Scientist: The target is an acyl carrier protein from Micromonospora: MPEHPTHPLLTVANFVEVFETCYRSVTRIDRSVAPTDRLQDLRIDSLHLMEILVALEEHYRIRLVDNEEVARVESVSELHHLVAQQLDERAEAA

The starting nanobody, numbered sequentially along its chain, is: QVQLQESGGGLVQPGGSLRLSCAASGTDVRLSIMGWYRQAPGKERELVASIIFRDLTYYAESVEGRFTISRDNVKNTLYLQMNSLKPEDTAMYYCRDFFTGSWGQGTQVTVSS

Here is the predicted structure of the unmutated complex.
């Protein structure tokens, strides 16, 4: 079985690049994303947002879609923080 | 340790084709978001193509319809098929694993009339 690393790079810069790639793949919009961008300003509907969250779940191997805190996330940087939190919780549970 | 090794670059005439390979170790190309970037002299590195879960792909507008990203989970290798090459495609091409942020060393593509 191929090896796979257990700890992702979680700098703000790398997270934004991951998010941007998911955003572009899901929406087909070629737009740069900044950490301060608000999710509502990215002009995505709820289906696009769900698909991006699923892509992030698969990439980081965490749970986001069922997380109640997701509803309070307003910016890309806040989403980064939630992802980091979920990775920490996953590591503690393991 | 993630290691990425690009190959397949070279000198080609306009209209020609090349297939780049990125052999990976320490990561599973099927499980990672992967991408190809390029950097021409004097320019910033730019994303050319990426692939995420379920093989959803994205292409920069400048290469859409000419380039195809794919991966082979048996060989643990990412590919970039480049067709209808133009002088503007001349650049160093890099493979990236988004999970660790790791880069390969690059492979040179030169399209010269």
């Amino acid at each position: 079985m191929p090896e796979h690393p257990t700890h992702p790079l979680l700098t703000v810069a790398n997270f934004v690049e991951v998010f941007e790639t998911c955003y572009r793949s899901v929406t087909r919009i070629d737009r740069s994303v900044a950490p301060t961008d608000r999710l509502q300003d990215l002009r995505i509907d709820s289906l696009h947002l769900m698909e991006i969250l699923v892509a992030l779940e698969e990439h980081y191997r965490i749970r986001l879609v069922d997380n109640e805190e997701v509803a309070r996330v307003e910016s890309v940087s806040e989403l980064h923080h939630l992802v980091a939190q979920q990775l920490d919780e996953r590591a503690e549970a393991a | 340790q993630v290691q990425l090794q690009e190959s397949g670059g070279g000198l080609v005439q306009p209209g020609g084709s090349l297939r780049l390979s990125c052999a990976a170790s320490g990561t599973d190309v099927r499980l990672s978001i992967m991408g190809w970037y390029r950097q021409a002299p004097g320019k910033e590195r730019e994303l050319v193509a990426s692939i995420i879960f379920r093989d959803l792909t994205y292409y920069a507008e400048s290469v859409e319809g000419r380039f195809t990203i794919s991966r082979d989970n048996v060989k643990n290798t990412l590919y970039l098929q480049m067709n209808s090459l133009k002088p503007e495609d001349t650049a160093m091409y890099y493979c990236r694993d988004f999970f660790t942020g790791s880069w390969g060393q690059g492979t040179q593509v030169t399209v010269s009339s």

Every structure and outcome here is computed rather than measured.

Characterise the effect of the nanobody swaps Leu56→Thr/Phe99→Leu on binding.

Colleague: Predicted binding suffers badly, and no reliable complex emerges. Leu56 in CDR2 only grazes the target's Ser25. Phe99 in CDR3 lies against target Pro5 through Pro8, His59 and Arg61, with a backbone hydrogen bond to Leu9. Shrinking it could loosen that fit, but either swap may be responsible.

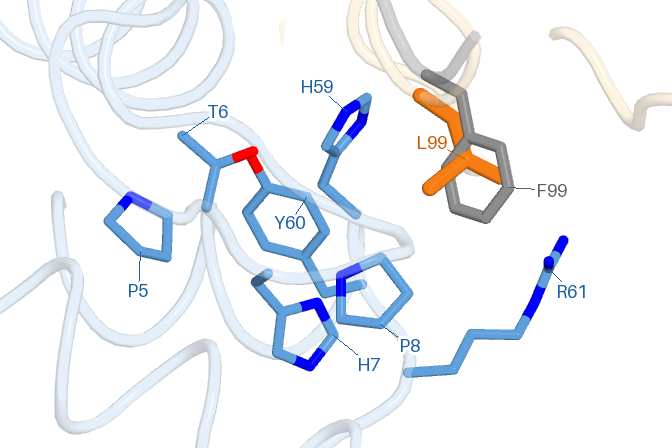
Phe99→Leu near target Pro8, His59 and Arg61, with the old side chain gray, the new one orange and target residues blue. Here and below, any dashes link polar atoms that lie close in one sampled model; the discussion ignores those that don't recur across predictions.

Scientist: Can you tell me whether Phe98→Leu improves or worsens binding?

Colleague: Neither; it looks neutral in the prediction. Leucine keeps this CDR3 position's packing against target Glu17 and Val18 and its backbone hydrogen bond to Asn14, so the ring seems dispensable. The nanobody's Ile33 gains contact with target Thr21, while its Arg96 loses a hydrogen bond to Asn14. The starting design remains the parent sequence.

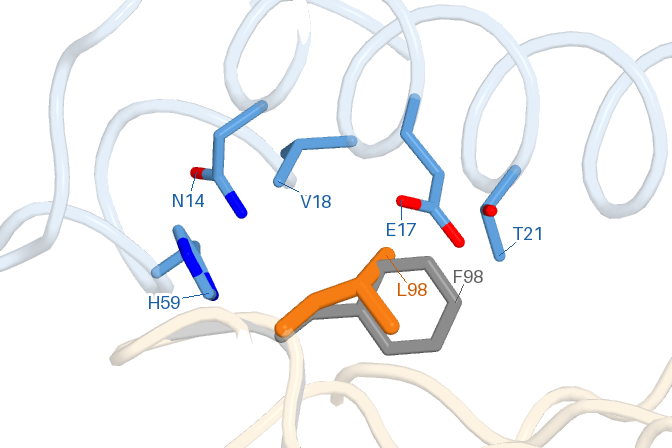
Phe98→Leu beside target Asn14, Glu17 and Val18.

Scientist: True or false: Ser32→Arg/Thr57→Ile strengthens binding.

Colleague: False; predicted binding gets much weaker, with no dependable pose. Ser32 in CDR1 just brushes target His4, and Thr57 in CDR2 hydrogen-bonds through its backbone to target Arg28. Arginine may be too bulky, or isoleucine may disturb CDR2, but their effects can't be separated.

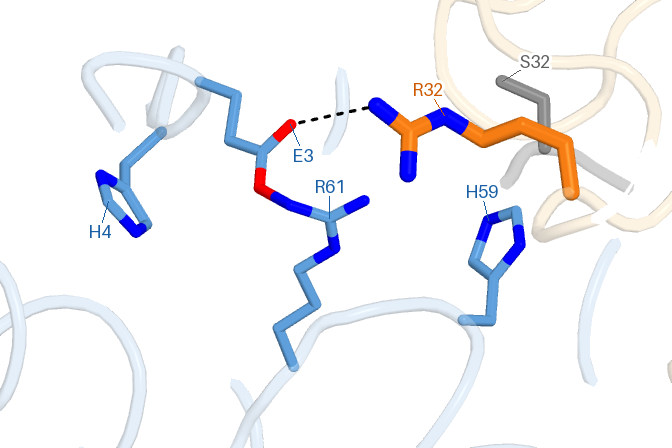
Ser32→Arg near target Glu3, His4 and His59.

Scientist: Characterise the effect of Ser32→Thr/Phe98→Met.

Colleague: Strongly unfavourable: the model no longer places the nanobody with confidence. Threonine adds a branch near target His4, and methionine puts a flexible chain against Glu17 and Val18. Both changes are fairly mild, and the parent's contacts don't explain such a drop.

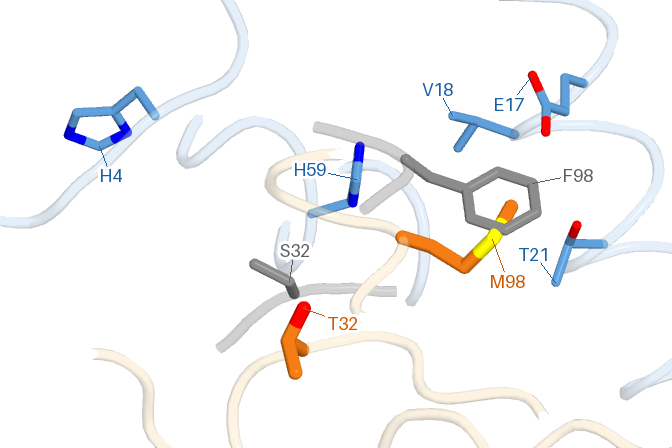
Ser32→Thr/Phe98→Met with target His4, Glu17 and Val18.

Scientist: Does Phe98→Arg improve or worsen binding?

Colleague: It worsens predicted binding sharply and leaves the pose uncertain. Target Glu17 might look like a salt-bridge partner, but this position also covers Val18. Since leucine is tolerated, I infer that the spot suits a hydrophobic side chain better than a charge.

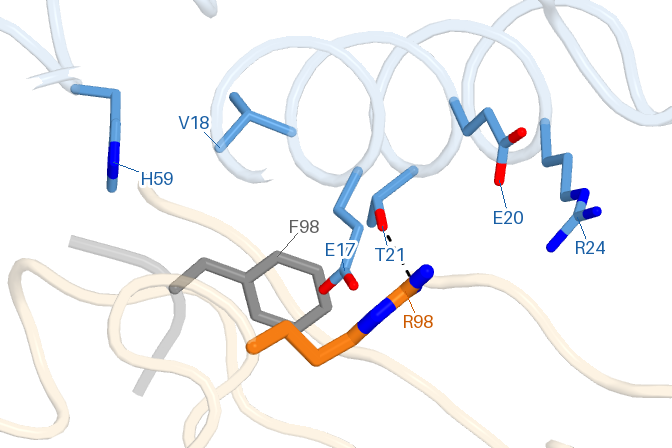
Phe98→Arg near target Glu17, Val18 and Thr21.

Scientist: True or false: Ile33→Arg strengthens binding.

Colleague: False; binding is predicted to be far weaker, without a convincing complex. Ile33 in CDR1 rests against His59 on a target helix. A long, charged side chain probably struggles to fit, or to stay hydrated, where compact isoleucine sits.

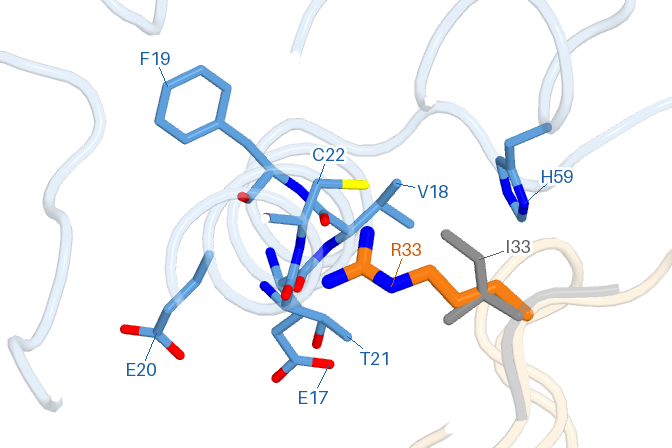
Ile33→Arg laid onto the parent's pose, near target Val18, Thr21 and His59.

Scientist: What is the effect of Thr27→Asp/Thr57→Asp?

Colleague: Predicted binding suffers heavily, and no clear pose survives. Thr27 in CDR1 hydrogen-bonds to target His4 and touches Pro5, while Thr57 makes its backbone bond to Arg28. Added negative charge may be unwelcome on this acidic target, even with Arg28 nearby, though neither swap is isolated.

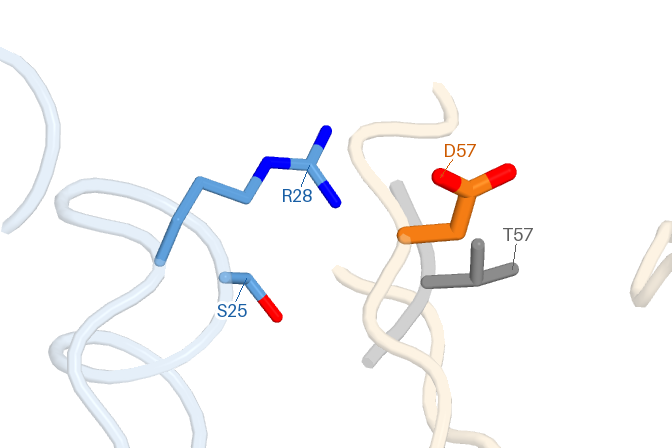
Thr57→Asp beside target Ser25 and Arg28.

Scientist: Can you tell me whether Phe99→Ile helps or hurts?

Colleague: It hurts greatly in the prediction, which finds no trustworthy pose. Phenylalanine bridges the target's N-terminal loop and His59. Isoleucine is also hydrophobic, but it branches right beside the backbone, which may spoil the fit or the main-chain bond to target Leu9.

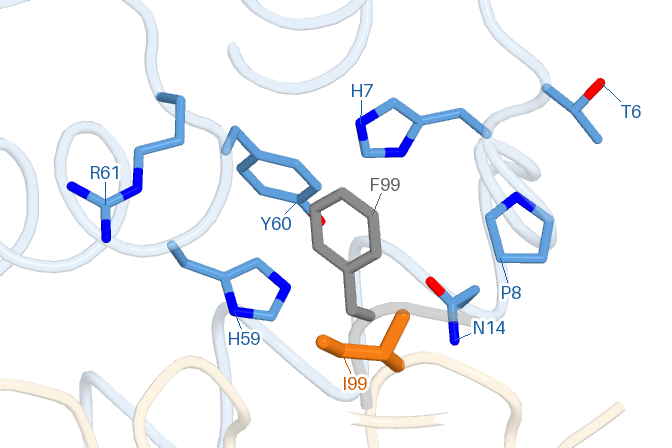
Phe99→Ile among target His7, Pro8 and His59.

Scientist: True or false: Ser50→Asn/Tyr58→Phe strengthens binding.

Colleague: True, predicted binding improves, and this candidate becomes the parent sequence. Both positions are in CDR2. Ser50 hardly reaches the target, whereas Asn50 packs against Thr21 and hydrogen-bonds to Arg24 and Ser25. Phe58 gives up tyrosine's hydrogen bond to target Asp30 but lies against Arg24, Arg28 and Asp30.

The nanobody's framework Leu47 also gains contact with Arg24, while its Arg96 and Phe98 lose their bonds to target Asn14. Asparagine's longer polar reach is a plausible cause, but the gain belongs to the pair.

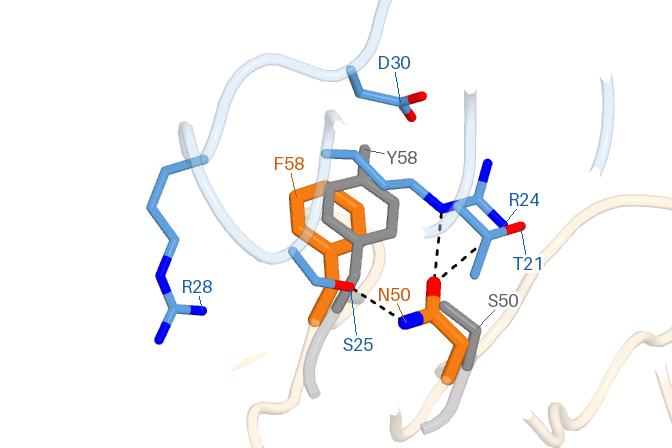
Ser50→Asn/Tyr58→Phe with target Thr21, Arg24, Ser25 and Asp30.

Scientist: Characterise the effect of Phe53→Tyr/Arg96→Ala on that new parent.

Colleague: Very unfavourable for predicted binding, with no settled pose. Phe53 in CDR2 packs against target Val54 and Glu58, and Arg96 in CDR3 forms a salt bridge with Glu17. Alanine cannot make that bridge, and tyrosine adds a hydroxyl at a packing contact. Either could be costly.

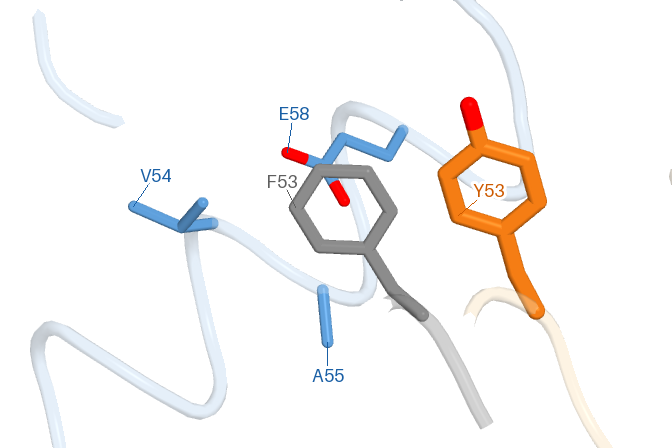
Phe53→Tyr beside target Val54, Ala55 and Glu58.

Scientist: Does Asn50→Met improve or worsen binding?

Colleague: It worsens it severely, by the prediction, and the complex becomes uncertain. Methionine cannot replace the amide's hydrogen bonds to target Arg24 and Ser25, and it needs more room near Thr21. Serine and asparagine both give a pose, suggesting a preference for small, polar side chains.

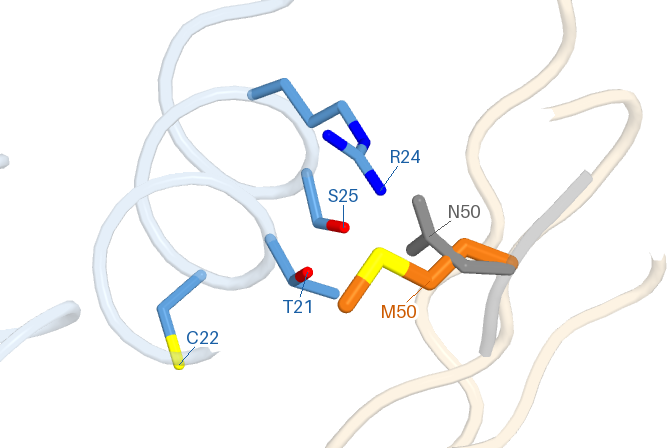
Asn50→Met laid onto the parent's pose, near target Thr21, Arg24 and Ser25.

Scientist: True or false: Phe58→Gln strengthens binding.

Colleague: False; expected binding falls steeply, and no reliable pose remains. Phe58 offers a flat face to target Arg24, Arg28 and Asp30. Glutamine could hydrogen-bond to such residues, but tyrosine and phenylalanine are the ones accommodated, so the ring, which packs well against arginine, probably matters more.

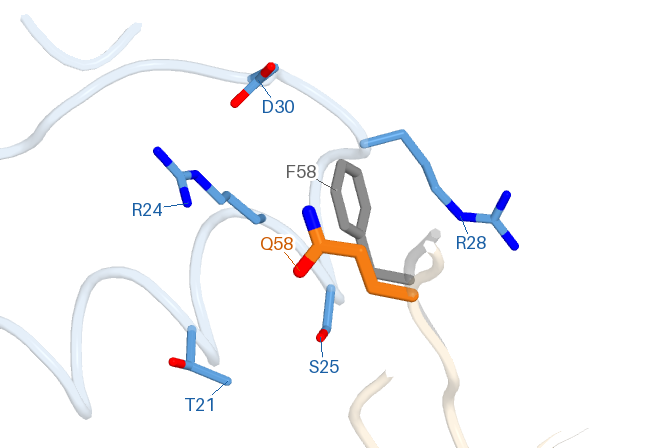
Phe58→Gln near target Arg24, Arg28 and Asp30.

Scientist: What is the effect of Ile33→Leu/Phe98→Arg?

Colleague: Predicted binding suffers greatly, with no credible complex. In this parent, Ile33 touches target Thr21 and His59, and Phe98 covers Glu17, Val18 and Thr21. Arg98 is already damaging alone in the starting design and may account for this, so leucine at 33 remains an open question.

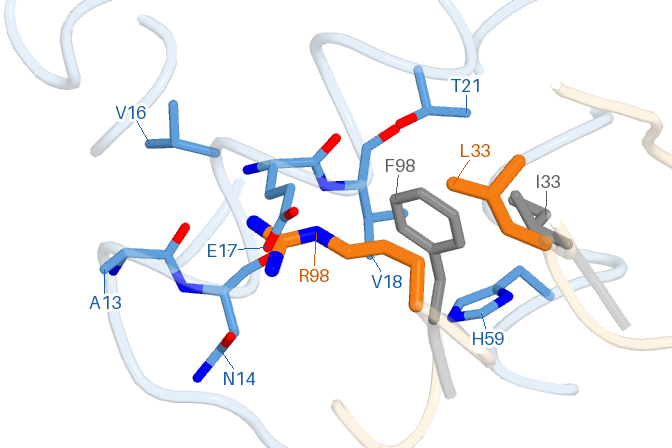
Ile33→Leu/Phe98→Arg laid onto the parent's pose, near target Glu17, Val18, Thr21 and His59.

Scientist: Can you tell me whether Gly26→Leu improves or worsens binding?

Colleague: It improves predicted binding substantially and is carried into the parent sequence. Gly26 in CDR1 only skims target Pro5, and leucine likewise scarcely meets Pro2 and Thr6. The new contacts come from its neighbours: Thr27 hydrogen-bonds to target Thr6, while Asp28 packs against Pro5 and bonds to Thr6's backbone. Replacing flexible glycine may steady CDR1 in a shape that suits the target's N-terminal loop.

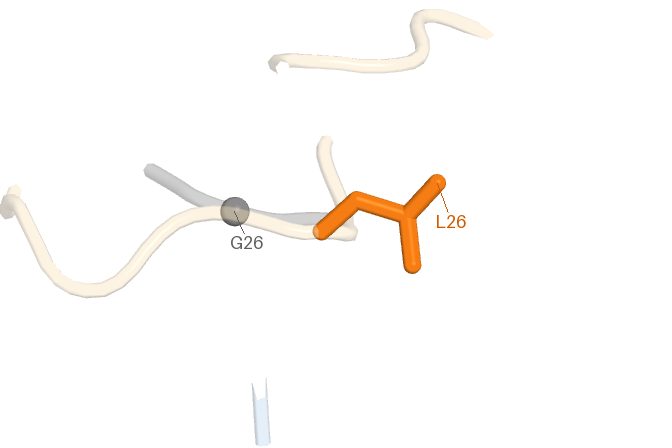
Gly26→Leu, with no target residue close enough to be drawn.

Scientist: True or false: Ile52→Pro strengthens binding.

Colleague: False; modelled binding gets far weaker, and the pose is in doubt. Ile52 packs against target Ser25. Proline shortens that reach, removes a backbone hydrogen-bond donor and constrains the chain, so it may distort CDR2 between Asn50 and Phe53.

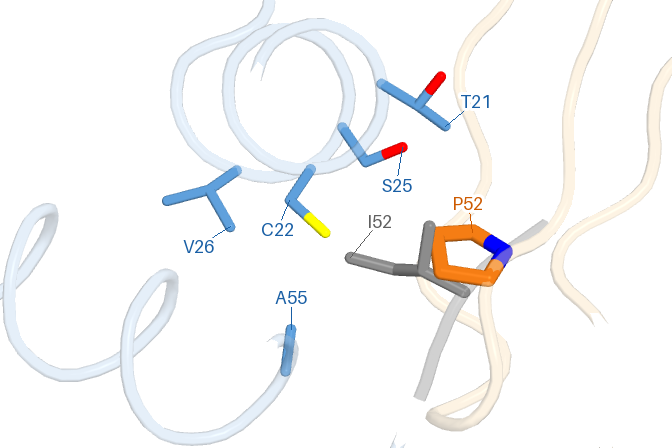
Ile52→Pro near target Thr21, Ser25 and Val26.

Scientist: Characterise the effect of Arg96→Lys.

Colleague: Unfavourable: predicted binding suffers, though less drastically. Lysine keeps the salt bridge to target Glu17, yet over in CDR1, Thr27 and Asp28 lose their recently gained contacts with target Pro5 and Thr6. Arginine's longer, flatter charged group may help orient the whole nanobody, so charge alone seems insufficient.

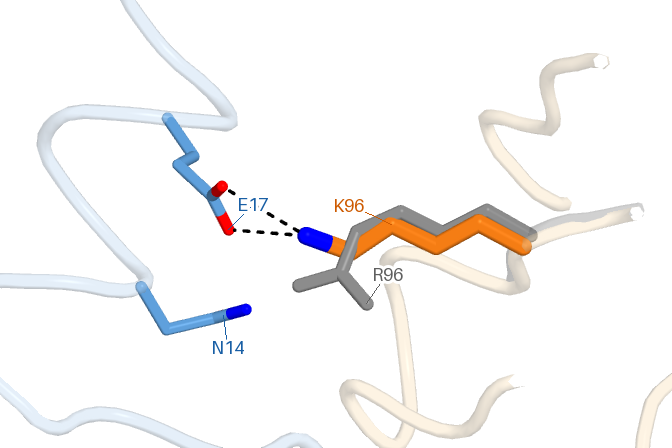
Arg96→Lys beside target Asn14 and Glu17.

Scientist: Does Phe53→Met help or hurt?

Colleague: It hurts predicted binding a great deal. Methionine still touches target Ala55 and Glu58 but loses Val54. A broad, rigid ring probably covers this helix surface better than a narrow, flexible chain.

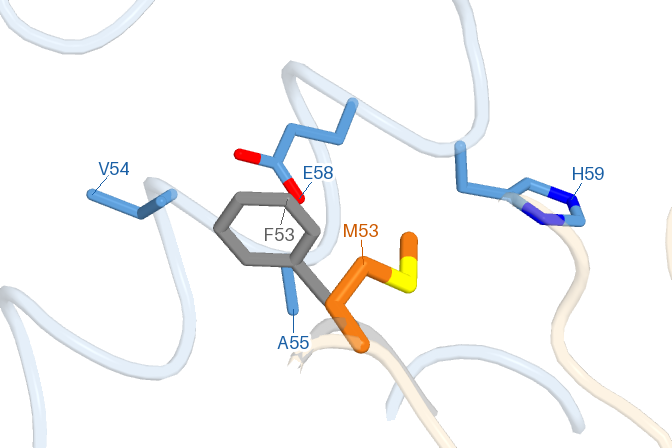
Phe53→Met against target Val54, Ala55 and Glu58.

Scientist: True or false: Leu56→Thr/Phe98→Lys strengthens binding.

Colleague: False; computed binding is much weaker, with no firm pose. Leu56 now packs against target Ser25 and Val26, and threonine offers less nonpolar surface. Lysine brings a charge to the patch around target Val18, echoing arginine at 98. Neither swap can be singled out.

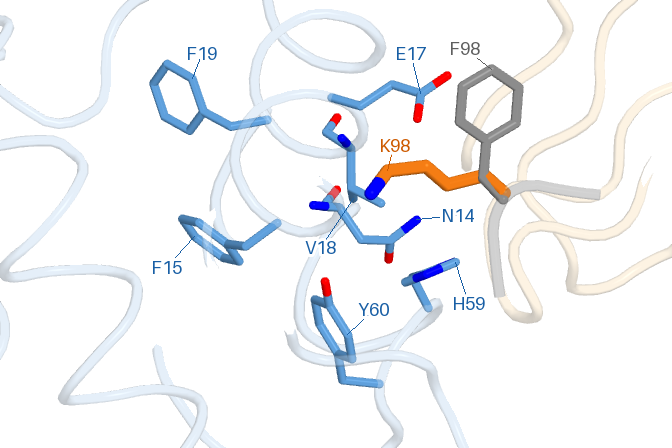
Phe98→Lys laid onto the parent's pose, near target Glu17, Val18 and His59.

Scientist: What is the effect of Asp28→Arg/Phe99→Leu?

Colleague: Neutral: predicted binding is about the same, and the parent stays. Arg28 in the nanobody touches target Glu3, giving up aspartate's packing with Pro2 and Pro5 and its bonds to Thr6. Leu99 keeps target Pro8, His59 and the backbone bond to Leu9, losing Thr6 and His7 but gaining Tyr60. Leucine can therefore serve at 99 in this setting, although the two swaps might offset each other.

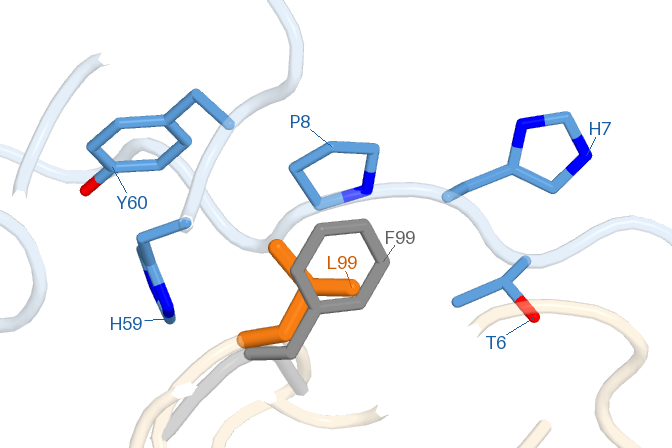
Phe99→Leu among target Pro8, His59 and Tyr60.

Scientist: Which design is best overall?

Colleague: The one carrying Gly26→Leu/Ser50→Asn/Tyr58→Phe, which has a confidently modelled interface and is predicted to bind far better than the start: QVQLQESGGGLVQPGGSLRLSCAASLTDVRLSIMGWYRQAPGKERELVANIIFRDLTFYAESVEGRFTISRDNVKNTLYLQMNSLKPEDTAMYYCRDFFTGSWGQGTQVTVSS

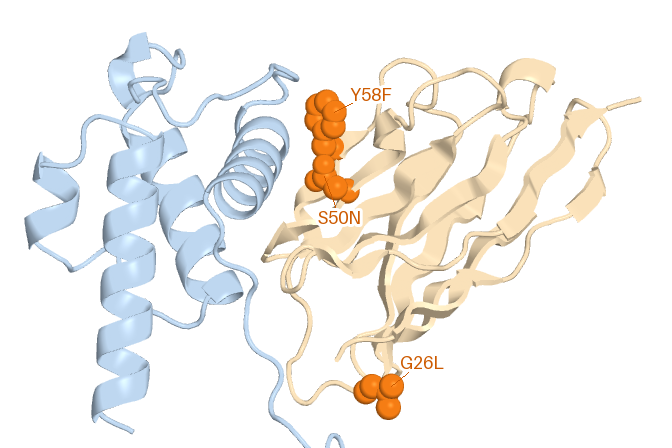
The final complex, with the target pale blue, the nanobody pale orange and the side chains that differ from the start as orange spheres.

Scientist: What does this target want from a binder?

Colleague: The predictions favor hydrophobic packing supported by a few well-placed polar contacts. In CDR2, they favor small, polar Asn50 bonding to target Arg24 and Ser25, an aromatic ring at 58 against Arg24 and Arg28, and Phe53 over Val54 and Ala55, with Ile52 retained beside Ser25.

In CDR3, they favor arginine at 96 for target Glu17, phenylalanine or leucine at 98 over Val18, and phenylalanine at 99 between Pro8 and His59, with leucine possible there alongside Asp28→Arg. In CDR1, they favor compact Ile33 against target Thr21 and His59, and Leu26, which seems to help its neighbours engage Thr6.

They argue against arginine at 33 or 98, methionine at 50 or 53, proline at 52, glutamine at 58, lysine at 96 and isoleucine at 99. At several of these positions, matching charge or hydrophobicity appears insufficient unless the shape also fits.